Q: The target is a bacterial protein containing a GST N-terminal domain, and the binder is an antibody Fv.

Target sequence: MSMLTLYVKTGCPYCAKVLAAVEELGLTIEEKNIADDAVAEELISLGGKRQVPYLVDSERSVAMYESDDIVDYLREHYGTNPMETEGETKPAHNGEEL

Starting Fv: VH: QVQLQESGPGLVKPSETLSLTCTVSGFSSSFFVLHWVRQAPGKGLEWLGVIIPGIMTVYNTPFTSRLTISVDTSKNQFSLKLSSVTAADTAVYYCARRDKAFVRHWGQGTLVTVSS VL: EIVLTQSPDFQSVTPKEKVTITCRASQSVRSSLHWYQQKPDQSPKLLIKHASELLSGIPSRFSGSGSGTDFTLTINSLEAEDAATYYCQQDLNFRWTFGQGTKLEIK

Where is the site?

A: It spans the target's helix from Glu41 to Gly47, the loop at Gly48 and Lys49, the strands from Tyr54 to Ala63, and nearby Glu66 and Asp69. Numbering is sequential along each chain, not an antibody scheme. All structures and outcomes here are computed, not measured.

Q: What is the verdict on heavy-chain Phe31 to Leu with light-chain Ser31 to Phe?

A: Strongly detrimental, by prediction. In the parent, the best design so far, heavy-chain Phe31 in CDR-H1 rests on target Glu42, Ser45 and Leu46, while light-chain Ser31 makes no stable contact. The mutant has no reliable pose to explain the loss.

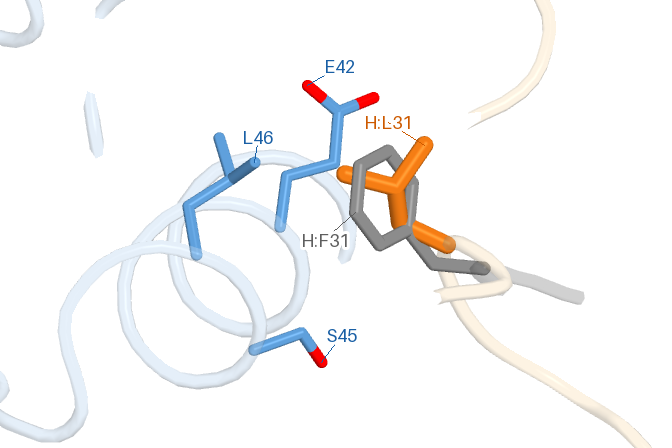
Heavy-chain Phe31 to Leu on the parent's pose, with the old side chain gray, the new orange, and target Glu42, Ser45 and Leu46 blue. Dashes in these pictures mark polar contacts in a single prediction; the text counts only contacts that most of the models share.

Q: Do heavy-chain Phe31 to Leu and Lys100 to Ala weaken or strengthen the modelled grip?

A: They are predicted to weaken it. Both shrink side chains lying against the helix, where Lys100 of CDR-H3 meets target Glu41. Lost packing is plausible, but the mutant's placement is uncertain.

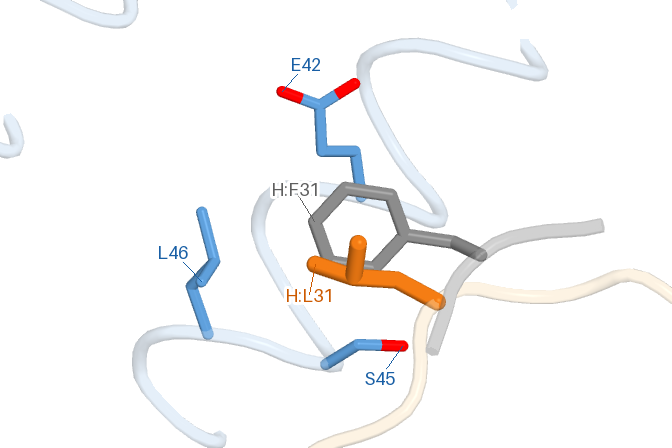
Heavy-chain Phe31 to Leu beside target Glu42, Ser45 and Leu46.

Q: True or false: heavy-chain Phe31 to Leu with light-chain Asp91 to Glu is expected to favor binding.

A: False; predicted binding is about the same, so the parent stays. Neither new residue holds the target, and heavy-chain Val33 and Met56 leave target Ser45 and Ser58. Perhaps compensating, light-chain Asn93 now meets target Val62 and hydrogen-bonds to the Ala63 backbone.

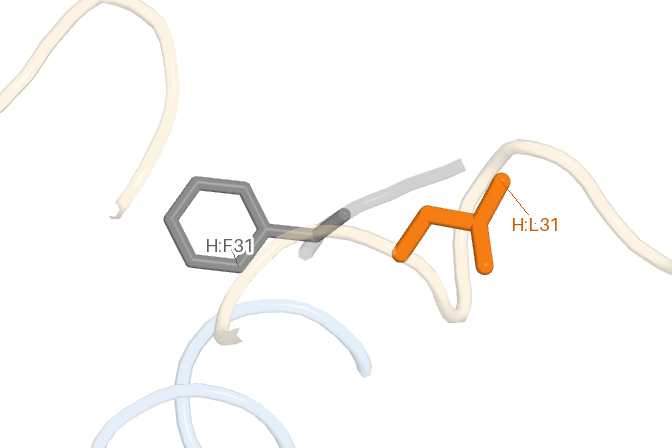
Heavy-chain Phe31 to Leu, with the parent laid onto the mutant's pose.

Q: Up, down or flat: how do light-chain His50 to Phe and Asp91 to Glu affect computed binding?

A: Sharply up in the prediction, making this the parent. In CDR-L2, His50 only grazes target Gly48, whereas Phe50 lies against Gly48 and Lys49. A nonpolar ring may suit glycine's exposed backbone and lysine's hydrocarbon stem. Light-chain Glu91 has no stable contact, yet its neighbor Asn93 again engages target Val62 and Ala63, so both edits may contribute.

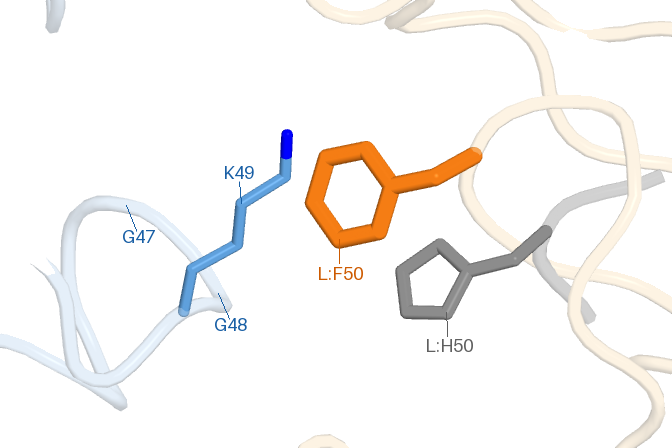
Light-chain His50 to Phe beside target Gly47, Gly48 and Lys49.

Q: Is weaker binding predicted for light-chain Arg30 to Lys, Asn93 to Met and Phe94 to Trp?

A: Yes, much weaker binding is predicted. Lys30 in CDR-L1 keeps the salt bridge to target Asp69, and Trp94 in CDR-L3 adds target Val56 and a hydrogen bond to the Leu46 backbone. However, light-chain Met93 cannot make asparagine's bond to target Ala63. That loss or tryptophan's bulk may be responsible.

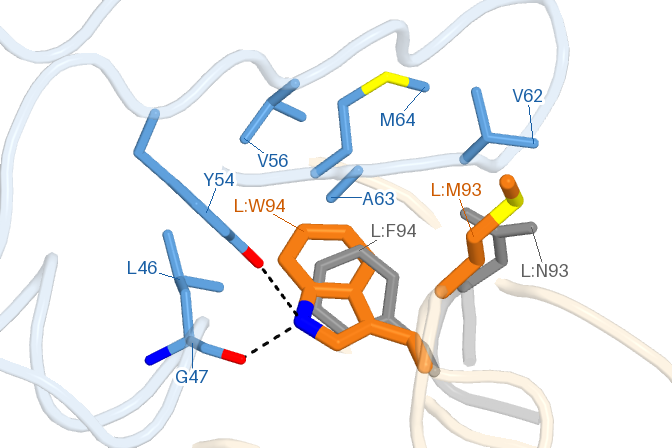
Light-chain Phe94 to Trp and Asn93 to Met near target Leu46, Val56, Val62 and Ala63.

Q: Verdict on heavy-chain Val33 to Tyr with light-chain Phe94 to Leu?

A: Predicted to be very detrimental. In the parent, both positions touch target Leu46. Tyrosine might crowd the helix while leucine covers less of it, but no dependable pose supports either idea.

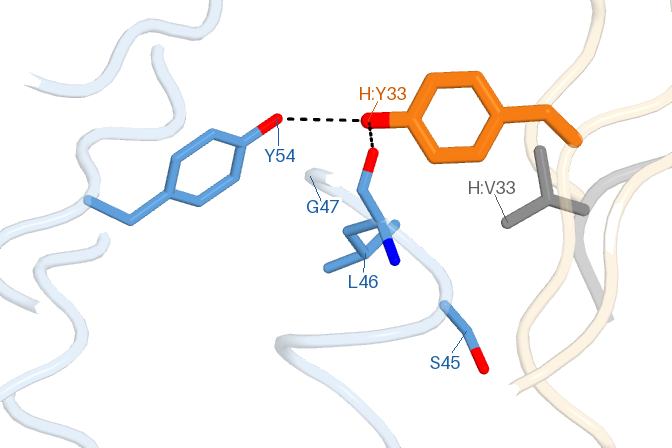
Heavy-chain Val33 to Tyr near target Ser45, Leu46 and Tyr54.

Q: Do light-chain Arg30 to Asn and Asn93 to Met weaken or strengthen the computed grip?

A: They are predicted to weaken it greatly. The mutant cannot be placed confidently, but it gives up the charge that pairs with target Asp69 and the amide that bonds to target Ala63.

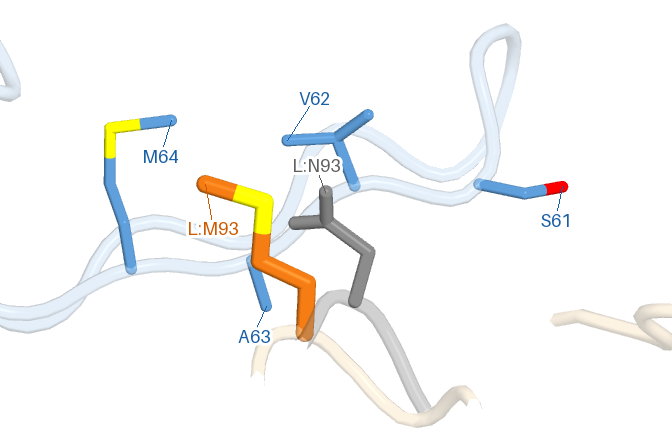
Light-chain Asn93 to Met near target Val62 and Ala63.

Q: True or false: heavy-chain Leu34 to Gly with light-chain Phe94 to Val is predicted to favor binding.

A: True, as modelled, and both carry forward. Heavy-chain position 34 has no stable contact either way. Light-chain Val94 merely brushes target Ser61 and Ala63, giving up phenylalanine's hold on Leu46, while light-chain Arg30 gains target Glu66. These contacts do not readily explain the improvement.

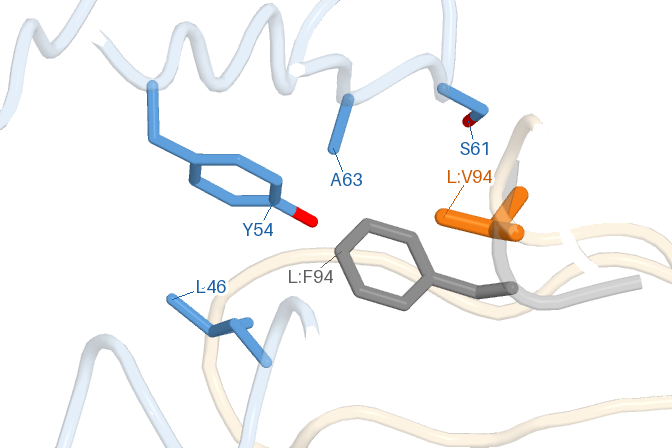
Light-chain Phe94 to Val near target Leu46, Ser61 and Ala63.

Q: Up, down or flat for heavy-chain Arg98 to Ile and Lys100 to Glu, with light-chain Val94 to Phe?

A: Up, by prediction, giving a new parent. In CDR-H3, Ile98 trades arginine's hydrogen bonds to the helix backbone for packing against target Ser45, and Glu100 still touches target Glu41 but loses the salt bridge. Light-chain Phe94 regains target Leu46, heavy-chain Phe102 spreads onto target Ser45 and Gly47, and the heavy-chain Ile55 backbone bonds to target Ser58. Better packing may outweigh the polar losses.

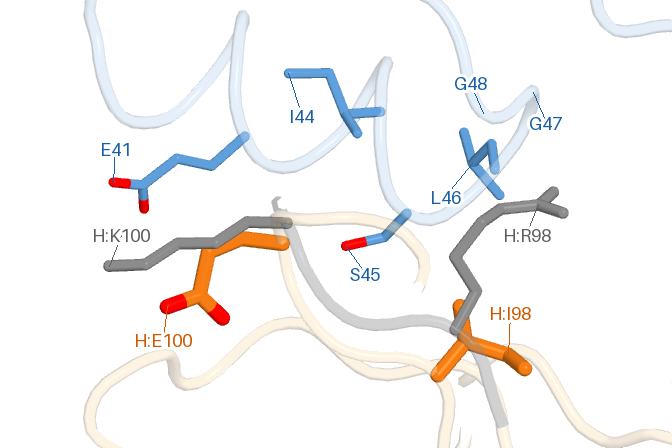
Heavy-chain Arg98 to Ile and Lys100 to Glu along target Glu41, Ile44, Ser45 and Leu46.

Q: Is weaker binding predicted for heavy-chain Val58 to Leu and Phe102 to Trp, with light-chain Phe94 to Met?

A: Yes, far weaker binding is expected. Heavy-chain Leu58 meets target Ser61 more fully and light-chain Met94 keeps its partners. But heavy-chain Trp102 loses target Ser45 and Gly47, and light-chain Asn93 leaves the strand, suggesting a disturbed fit.

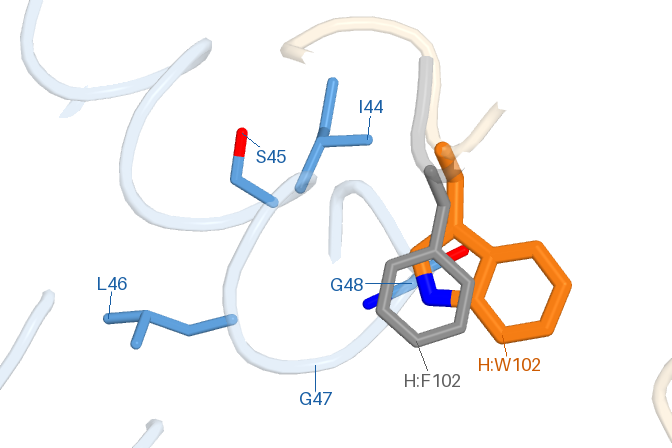
Heavy-chain Phe102 to Trp beside target Ile44, Ser45, Gly47 and Gly48.

Q: Verdict on heavy-chain Phe31 to Ser and Ile98 to Met?

A: Highly detrimental in the prediction. The small serine keeps target Glu42 but loses Ser45 and Leu46. Methionine only skims target Ser45, which also loses its bond to the heavy-chain Asp99 backbone. Thinner coverage of the helix is the likely cost.

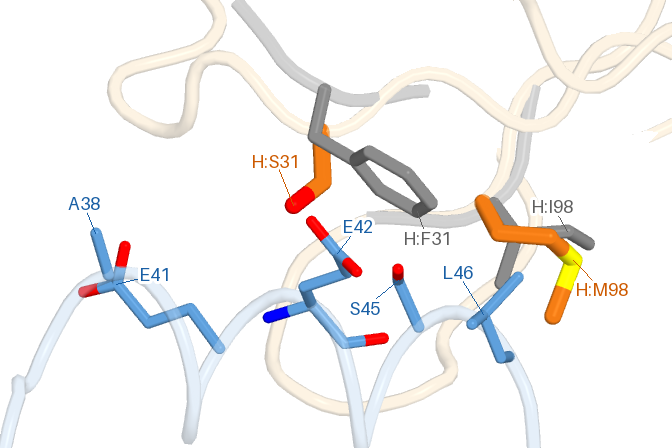
Heavy-chain Phe31 to Ser and Ile98 to Met near target Glu42, Ser45 and Leu46.

Q: Do heavy-chain Asp99 to Tyr and Glu100 to Leu weaken or strengthen the predicted grip?

A: They weaken the computed grip severely. Tyrosine hydrogen-bonds to target Glu41, and leucine takes over the backbone bond to target Ser45. Yet heavy-chain Val33 and Phe102 lose helix contacts, perhaps because CDR-H3 shifts.

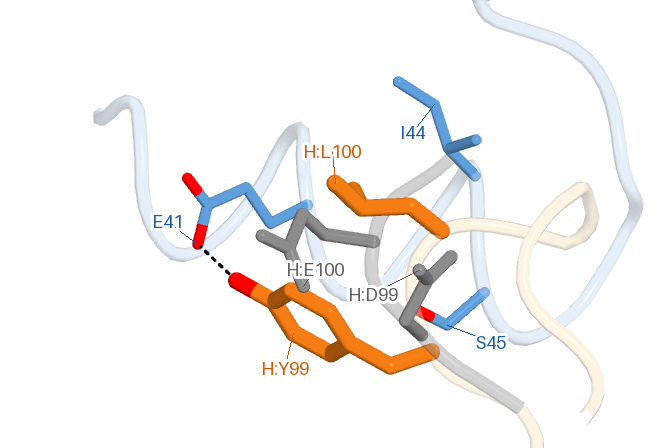
Heavy-chain Asp99 to Tyr and Glu100 to Leu near target Glu41, Ile44 and Ser45.

Q: True or false: heavy-chain Phe31 to Leu and Ile98 to Arg, with light-chain Phe50 to His, are expected to favor binding.

A: False; predicted binding falls steeply. The replaced residues all lie against the target's helix or adjoining loop, but without a trustworthy pose the cause stays unclear.

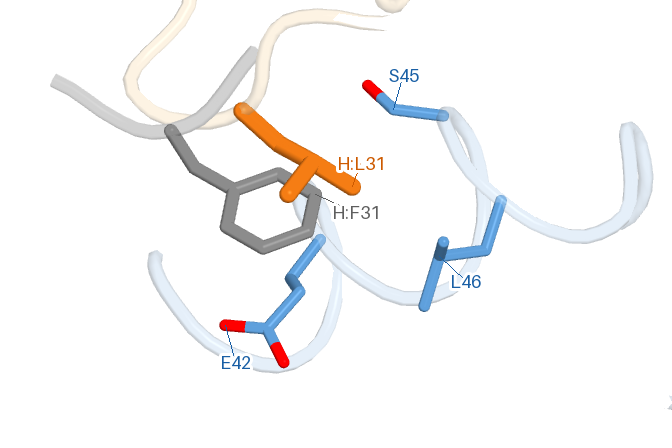
Heavy-chain Phe31 to Leu near target Glu42, Ser45 and Leu46.

Q: Up, down or flat for heavy-chain Ile52 to Thr with light-chain Phe50 to Met?

A: Down, as computed. In CDR-H2, the smaller, polar threonine scarcely reaches target Leu46, where isoleucine sits snugly. Methionine keeps target Lys49 but loses Gly48, which may prefer a flat ring.

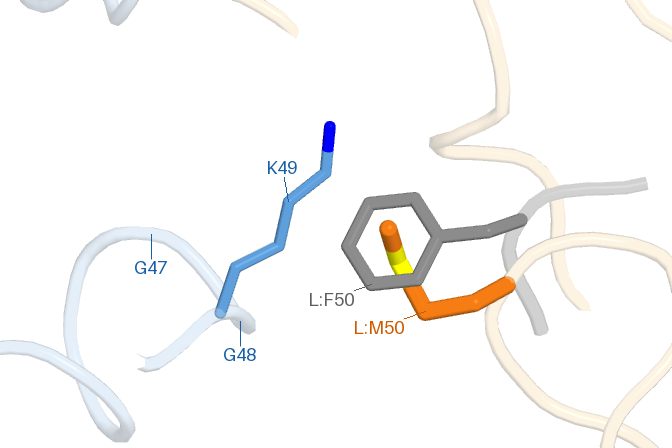
Light-chain Phe50 to Met beside target Gly47, Gly48 and Lys49.

Q: Is weaker binding expected from heavy-chain Val33 to Leu and Glu100 to Met, with light-chain Arg30 to Asp?

A: Yes, weaker binding is predicted. Leucine adds target Leu46 and methionine's backbone bonds to target Ser45, but heavy-chain Ile55, Ile98 and Phe102 lose contacts. Aspartate forfeits the salt bridge to target Asp69 and may repel it.

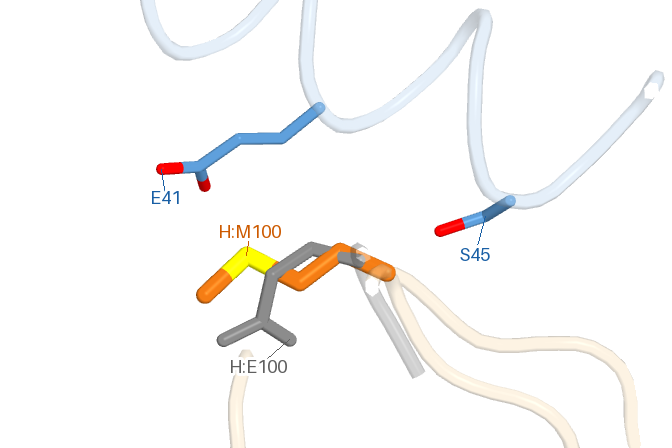
Heavy-chain Glu100 to Met beside target Glu41 and Ser45.

Q: Which design ranks best overall?

A: The one carrying heavy-chain Leu34 to Gly, Arg98 to Ile and Lys100 to Glu, with light-chain His50 to Phe and Asp91 to Glu. Its predicted binding is far better than the start's, with a confidently modelled interface.

Its sequence: VH: QVQLQESGPGLVKPSETLSLTCTVSGFSSSFFVGHWVRQAPGKGLEWLGVIIPGIMTVYNTPFTSRLTISVDTSKNQFSLKLSSVTAADTAVYYCARIDEAFVRHWGQGTLVTVSS VL: EIVLTQSPDFQSVTPKEKVTITCRASQSVRSSLHWYQQKPDQSPKLLIKFASELLSGIPSRFSGSGSGTDFTLTINSLEAEDAATYYCQQELNFRWTFGQGTKLEIK

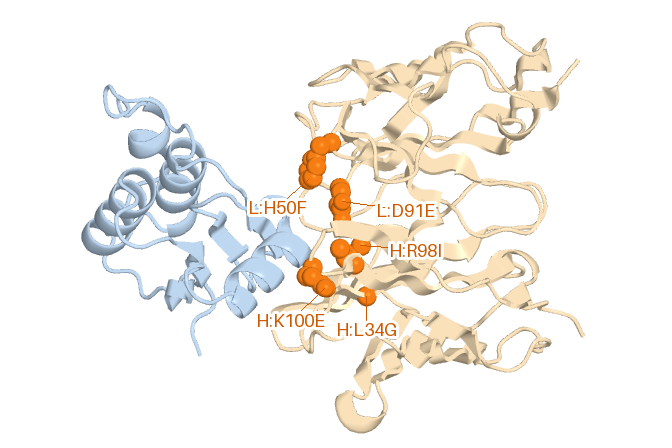
The final complex, with the target pale blue, the binder pale orange and side chains that differ from the start as orange spheres.

Q: What does this target want from a binder?

A: Since the edits come in groups, individual preferences are inferences. The predictions favor nonpolar cover around target Ser45 and Leu46: phenylalanines at heavy-chain 31 and 102, and branched side chains at heavy-chain 33, 52 and 98. On the light chain, they favor Phe50 against the target's loop, a positive residue at 30 facing target Asp69, and Asn93 bonding to target Ala63, possibly helped by light-chain Glu91. Light-chain Phe94 spans helix and strand, though valine there also appears in an improved mutant.

They generally disfavor mutants that shrink heavy-chain 31 or 52, enlarge heavy-chain 33 or 102, or remove those polar light-chain anchors, even when new contacts form elsewhere.